The target is a WD40 repeat domain-containing protein from Phaeodactylibacter sp., and the sequence shown may be one domain of it. WD40 repeats typically fold into β-propellers, which often serve as platforms for other proteins.

Target sequence: MPAYLLGGIEGNVVLVGADNKRTLLGQHQDIVVHVSFFKKDQFAISSSMDAVHKIWDLRTHQLAATIYLFSEDEGYVITTPDGRFDGNANGFEYILLHR

The binder is a nanobody. Residue numbers for both proteins simply count along the chains shown, so they do not follow an antibody numbering scheme.

Starting nanobody: QVKLEESGGGSVQAGGSLRLSCAASGHIFSNYAMGWFRQVPGKEREGVARIISSDGRTWYADSVRDRFTISQDNAKNTVYLQMNSLKLEDTAIYYCTLFEFEPDYGLVLNIVWGQGTQVTVSS

In silico complex, binder last:
Amino acid sequence: MPAYLLGGIEGNVVLVGADNKRTLLGQHQDIVVHVSFFKKDQFAISSSMDAVHKIWDLRTHQLAATIYLFSEDEGYVITTPDGRFDGNANGFEYILLHR
Amino acid sequence: QVKLEESGGGSVQAGGSLRLSCAASGHIFSNYAMGWFRQVPGKEREGVARIISSDGRTWYADSVRDRFTISQDNAKNTVYLQMNSLKLEDTAIYYCTLFEFEPDYGLVLNIVWGQGTQVTVSS
């Protein structure tokens, strides 16, 4: 059972177990400003200052998805580590224009 | 308790400049970062810029890169945001933030938010 999740100033996402063992799950490109658990603590989400969110599978300690939110027109894009992606029209338009 | 005092907001025409200041007071751990978020009413806050106190490393949102400059005066625990070439879309409430983090692993232990200052850019 994970005890809690902490985000770091360098973007690191660290799982702290009940025995205080720290496991690096991965890294954002900037400060992690929010962390939370969901789906009966099987997953966690971390949110960075740069508006990128990452979903972690806590059973495998692997990145499950990355979510890019574009506040201007509520666009979004979701990517997975194997290169798949999804989103709405506004999100795809933003990514194609800004690369 | 750390307190943040923001100043420098206001109204300016597009193309103009403003300089925001944020001074931190109270007990501050030796490891911290300071920066700015902004929020348009009805939308989520977005990060603008931050500077890491100990080494001066900076980060900027892509929308403000090359127009905004963050700097610090560590003797006064104060950061400044120089905002040049302002655009209508820069209109927002700007919140100073301070991130306290542990020295060994850099994990964020506390986030302090200022009260916010309005920046309004008009044509």

The structures here are computed, and so is every statement about binding: these are forecasts read from models, not measurements.

The site combines a strand (Leu6, Gly7, Gly8) with the loop after it (Ile9, Glu10), and also takes in Arg22, Asp30 to Val33 and Met49. It is greasy in the middle, with charges around it. In the starting model, CDR3 of the nanobody lies along the strand: the backbones of Gly106 and Val108 hydrogen-bond to the backbones of target Ile9 and Gly7. Phe99, Phe101, Leu107 and Ile111 supply greasy contacts, while Glu102 pairs with target Arg22. From CDR2, Arg50 and Arg57 form salt bridges with target Asp30 and Glu10, and Trp59 lies against Asp30, Met49 and Asp50.

The first round tests p.Phe101Trp + p.Glu102Phe + p.Ile111Tyr, all in CDR3. The triple mutant ranks worse in the predictions, and the parent sequence stays as it is. Before the change, Phe101 touches target Ile9, Glu102 pairs with Arg22 and Ile111 sits on Val33. The variant has no reliable modelled placement, so its new contacts cannot be read. Losing the negative charge opposite Arg22 may contribute, but the three mutations cannot be separated.

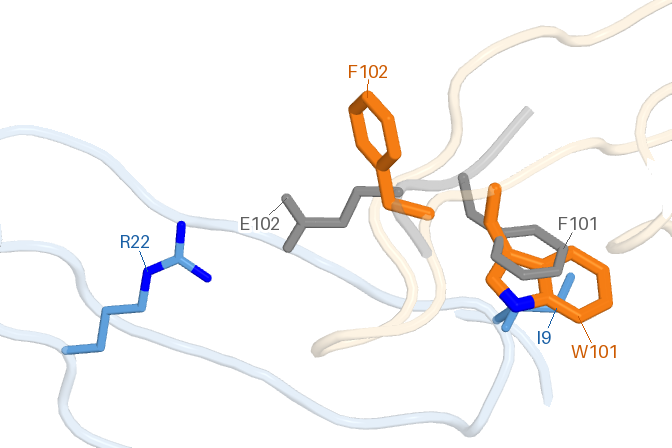
p.Phe101Trp and p.Glu102Phe near target Ile9 and Arg22, with the old side chains gray, the new ones orange and the target blue. Dashes in these pictures mark polar contacts in a single prediction; a bond that most other predictions lack is treated as absent in the text.

The next round takes p.Phe99Met + p.Gly106Ser + p.Leu107Ile, again in CDR3. This variant is expected to be a weaker binder, and the parent sequence is kept. In the parent, Phe99 covers target Ile31 and Val33, Gly106 makes its backbone bond to Ile9, and Leu107 rests on Leu6 and Val14. The model gives no dependable position for the replacements. Swapping an aromatic ring for a flexible Met is one possible cost, though the blame cannot be divided.

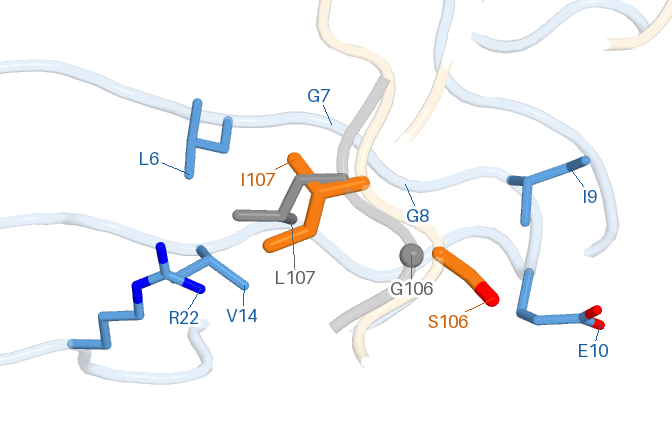
p.Leu107Ile and p.Gly106Ser, drawn with target Leu6, Gly7, Gly8, Ile9, Glu10, Val14 and Arg22.

p.Val108Ile, in the middle of CDR3, comes next. It ranks far better by prediction and becomes the new parent sequence. The backbone bond to target Gly7 survives, and the side chain now rests on Gly7 and Gly8 rather than Gly8 and Ile9. Nearby, Tyr105 gives up its contact with Arg22. Ile is larger than Val and just as greasy, so it probably covers the strand better, but the contacts alone do not account for so large a gain.

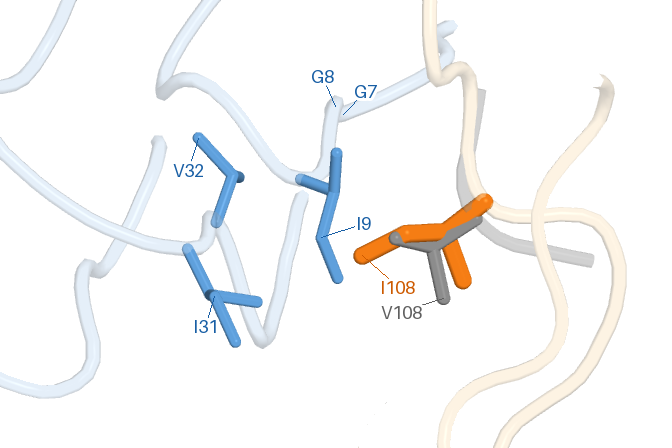
p.Val108Ile beside target Gly7, Gly8, Ile9, Ile31 and Val32.

On that parent, p.Phe101Tyr + p.Gly106Arg + p.Ile108Gly is tried. Affinity is expected to fall sharply, so the parent sequence is unchanged. The nanobody settles in a different pose: Tyr101 touches target Gly7, Gly8 and Ile9 and its side chain hydrogen-bonds to the backbone of Val32, Arg106 lies against Tyr4, and Gly108 has no lasting contact. Removing the greasy side chain at 108 is a likely part of the loss, but the mutations arrive together.

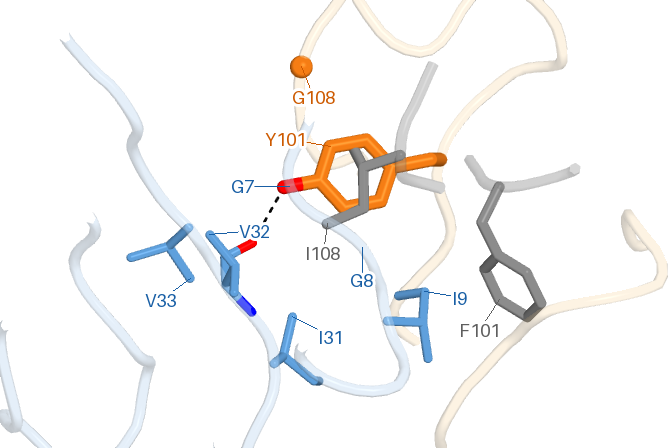
p.Phe101Tyr and p.Ile108Gly, shown with target Gly7, Gly8, Ile9, Ile31, Val32 and Val33.

p.Phe101Tyr is then tested alone. It ranks about level with the parent in the predictions and is not carried forward. Phe and Tyr both sit against target Ile9. The shared aromatic ring probably matters more here than the added hydroxyl.

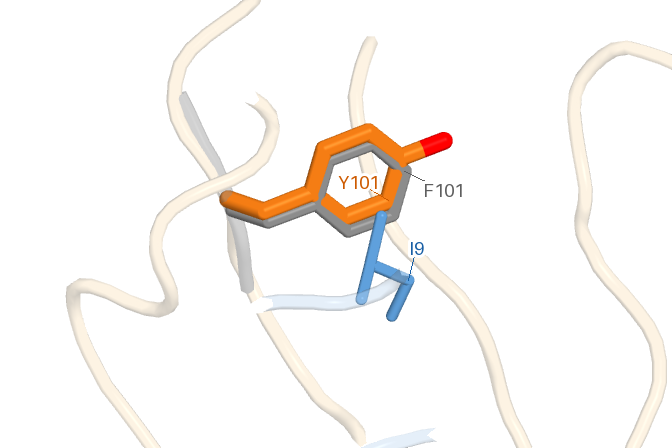
p.Phe101Tyr against target Ile9.

Another CDR3 triple follows: p.Phe99Thr + p.Gly106Ala + p.Ile111Val. It is expected to hurt binding badly, and the parent sequence stands. Phe99 had been covering target Ile9, Ile31 and Val33, with Ile111 also on Val33 and Gly106 bonded through its backbone to Ile9. No trustworthy placement emerges for the variant. Thr is smaller and more polar than Phe, which plausibly weakens the greasy patch, but the share of each mutation is unknown.

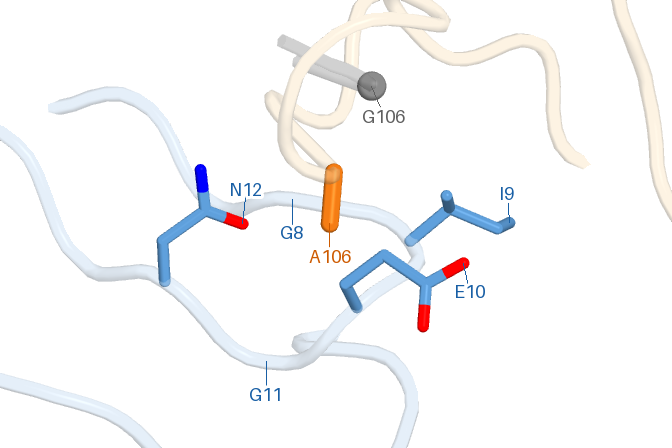
p.Gly106Ala, laid onto the earlier design's pose, near target Gly8, Ile9, Glu10, Gly11 and Asn12.

The gentler p.Phe99Tyr goes in by itself. It ranks worse by prediction, and Phe99 remains in the parent sequence. Tyr99 still reaches target Ile9, Ile31 and Val33, although Ile52 in CDR2 loses its contact with Ile9. The extra hydroxyl may be unwelcome among such greasy neighbors.

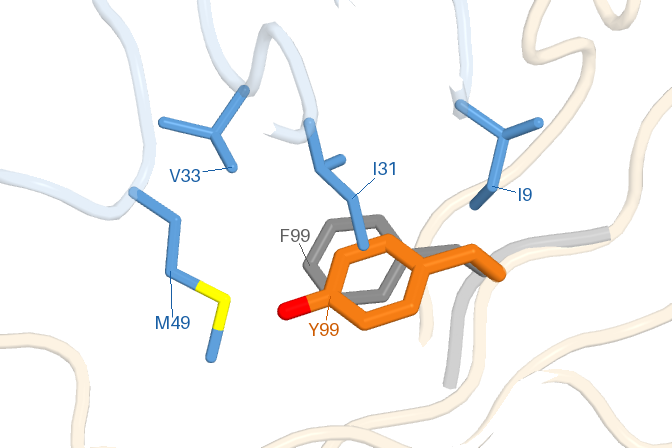
p.Phe99Tyr among target Ile9, Ile31, Val33 and Met49.

In CDR2, p.Trp59Met is next. The predictions show no real difference in affinity, and the parent sequence keeps Trp59. Trp lies against target Asp30, Met49 and Asp50, whereas Met keeps only the contact with Asp30. Since losing two contacts costs so little, the large ring is probably not essential.

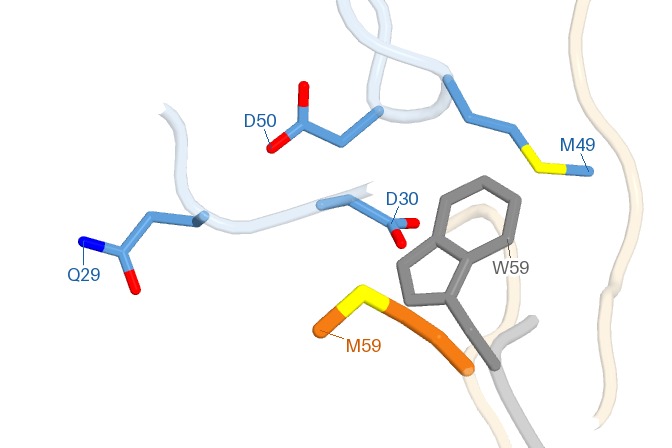
p.Trp59Met near target Gln29, Asp30, Met49 and Asp50.

p.Gly106Glu returns to CDR3 as a single mutation. It is expected to be a far weaker binder and is dropped. The backbone bond to target Ile9 persists, and the new side chain also touches Ile9. Elsewhere, Glu102 of the nanobody gains a salt bridge with Arg22. Against this, Glu106 lies close to target Glu10, and repulsion between the two negative charges is the likely problem.

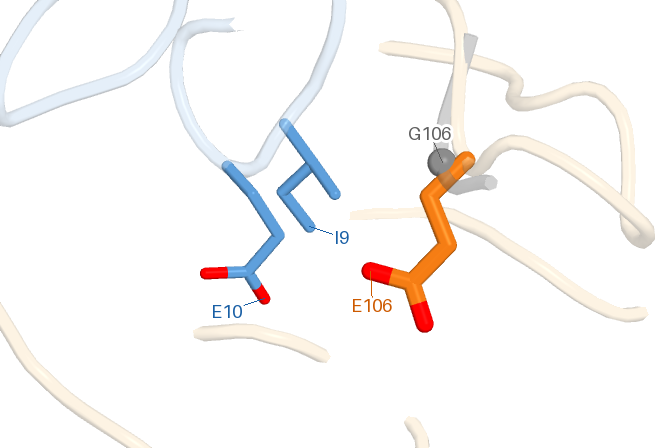
p.Gly106Glu close to target Ile9 and Glu10.

Then come p.Phe99Ser + p.Tyr105Asn + p.Ile108Leu. Together they rank far worse in the predictions, leaving the parent sequence alone. Phe99 and Ile108 had been covering greasy and strand residues of the target, while the backbone of Tyr105 bonded to Asn12. The model cannot place the variant reliably. Small, polar Ser in place of Phe99 is a plausible weakness, but this round cannot isolate it.

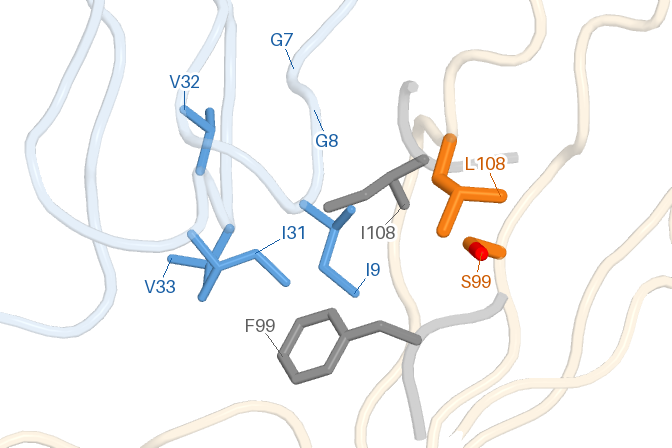
p.Ile108Leu and p.Phe99Ser, with target Gly7, Gly8, Ile9, Ile31, Val32 and Val33.

p.Phe99Leu + p.Gly106Asn + p.Leu107Val is the following combination. A large drop in affinity is predicted, and none of it is kept. Phe99 had touched target Ile9, Ile31 and Val33, Gly106 had bonded to Ile9, and Leu107 had rested on Leu6. Again no new contacts can be trusted. Leu is greasy but lacks the ring of Phe, which may matter, with the other two changes as confounders.

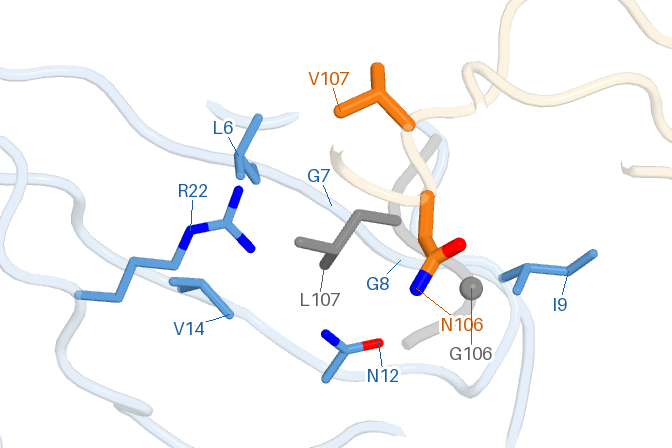
p.Leu107Val and p.Gly106Asn, with target Leu6, Gly7, Gly8, Ile9, Asn12, Val14 and Arg22.

p.Tyr105Asn is now tried alone. It is expected to enhance affinity and enters the parent sequence. The one listed contact, a hydrogen bond from the backbone of residue 105 to target Asn12, is the same before and after. The Tyr ring was probably contributing little, but the contacts do not explain the gain.

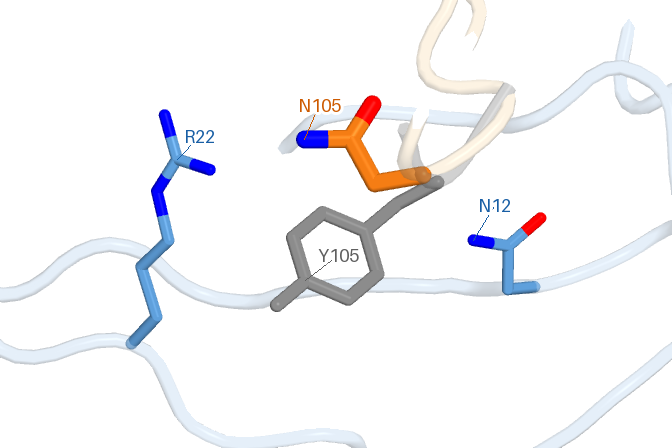
p.Tyr105Asn near target Asn12 and Arg22.

A wider step combines p.Trp59Lys + p.Phe101Tyr + p.Leu107Asp. The trio ranks better by prediction and becomes the parent sequence. The side chain of Lys59 hydrogen-bonds to the backbone of target Gln29, replacing Trp contacts with Met49 and Asp50. Tyr101 stays on Ile9. Asp107 gives up greasy contact with Leu6 and Val14 for a salt bridge with Arg22, while the bond from Asn105 to Asn12 disappears. The new pairing of opposite charges may help, but the gain belongs to the set.

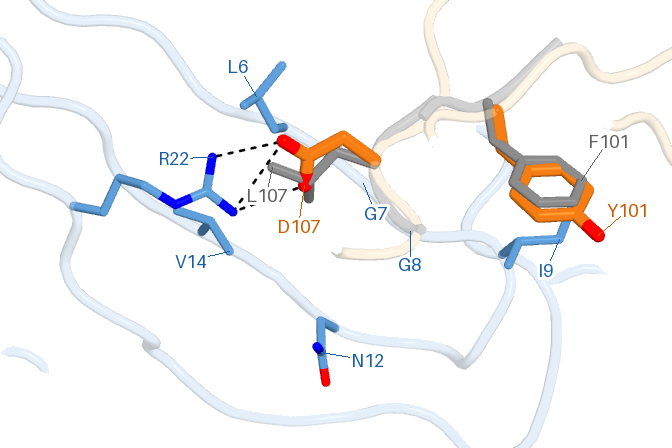
p.Leu107Asp and p.Phe101Tyr, with target Leu6, Gly7, Gly8, Ile9, Asn12, Val14 and Arg22.

p.Asp107Ser probes the new acid. It is expected to be a weaker binder, so Asp107 stays. The salt bridge with target Arg22 goes, leaving only marginal contact with Leu6, Gly7, Gly8, Asn12 and Arg22. Ser is polar but uncharged, which likely explains the loss.

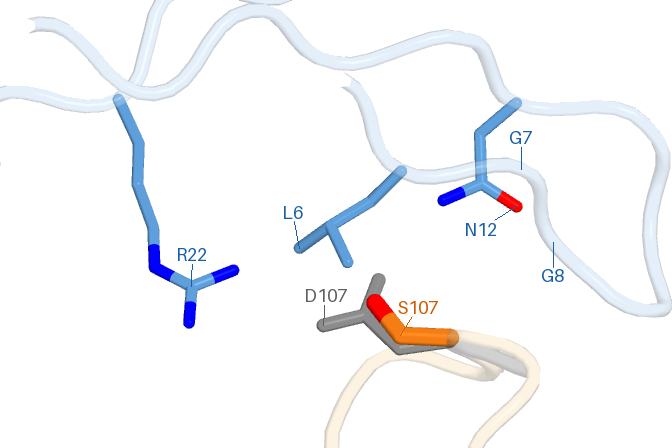
p.Asp107Ser near target Leu6, Gly7, Gly8, Asn12 and Arg22.

p.Tyr101Phe reverses one part of the trio. Predicted affinity is about the same, and Tyr101 is retained. Either ring rests on target Ile9, so the hydroxyl again seems to matter little.

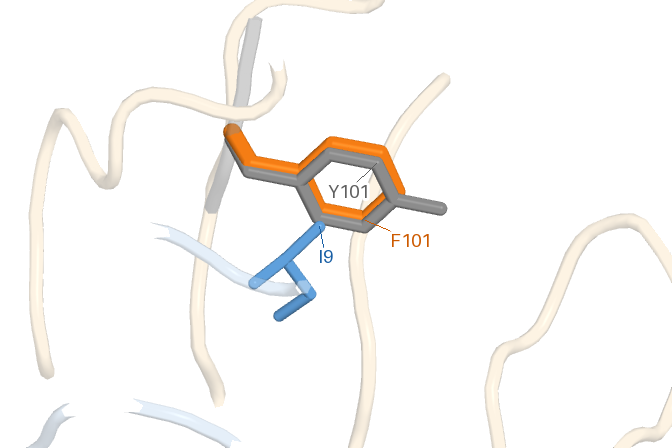
p.Tyr101Phe against target Ile9.

At 107 once more, p.Asp107Gly ranks far worse in the predictions and is rejected. Gly leaves only faint contact with target Gly7 and Gly8, and the salt bridge with Arg22 is gone. With no side chain, it can offer neither charge nor polarity, a likely reason for the drop.

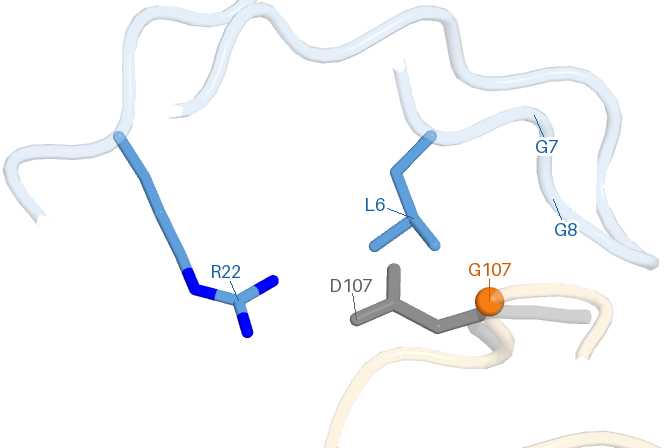
p.Asp107Gly near target Leu6, Gly7, Gly8 and Arg22.

p.Tyr101Leu removes the ring at 101. It is expected to hurt affinity severely, and the parent sequence keeps Tyr101. Leu still touches target Ile9, and Lys59 even gains contact with Asp30. Loss of aromaticity is the probable cause, though the listed contacts do not show why the penalty is so large.

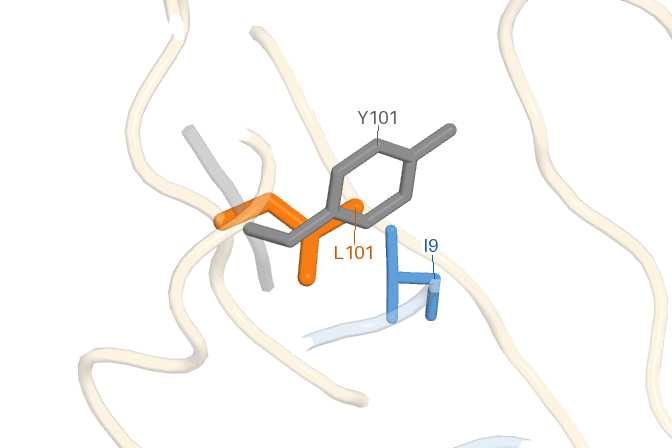
p.Tyr101Leu against target Ile9.

The overall best is therefore the parent sequence set by p.Trp59Lys + p.Phe101Tyr + p.Leu107Asp, which also carries p.Val108Ile and p.Tyr105Asn. It is predicted to be a far stronger binder than the starting nanobody.

Final nanobody: QVKLEESGGGSVQAGGSLRLSCAASGHIFSNYAMGWFRQVPGKEREGVARIISSDGRTKYADSVRDRFTISQDNAKNTVYLQMNSLKLEDTAIYYCTLFEYEPDNGDILNIVWGQGTQVTVSS

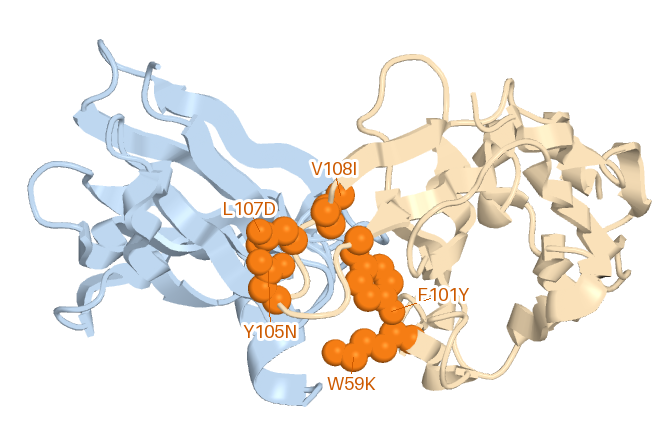
The whole final complex, with the target pale blue, the binder pale orange and the side chains that differ from the start as orange spheres.

For this target, the predictions favor a CDR3 that pairs with the strand and loop through the backbones of residues 106 and 108. Position 108 favors Ile over Val; Gly and Leu appear only in losing combinations. Gly106 is best left alone: Glu is strongly disfavored near target Glu10, and Ser, Arg, Ala and Asn were never tested singly. Position 99 wants Phe for the greasy patch of Ile9, Ile31 and Val33, since even Tyr costs affinity. Position 101 wants an aromatic ring on Ile9, with Phe and Tyr equivalent and Leu poor. Position 107 favors Asp, facing Arg22, over Ser or Gly. Asn suits 105 better than Tyr, for reasons the contacts leave open. Position 59 looks tolerant, as Met matches Trp, and the value of Lys there is not isolated. Ile111, on Val33, was replaced only within losing groups.

Around the rim, Lys43, Arg50 and Arg57 pair with target Glu74, Asp30 and Glu10 in the final model. They were never varied, but their positive charges suit this acidic edge. Extra negative charge there is best avoided; the nanobody's own Glu89, close to target Glu72, is an untested possible weak spot.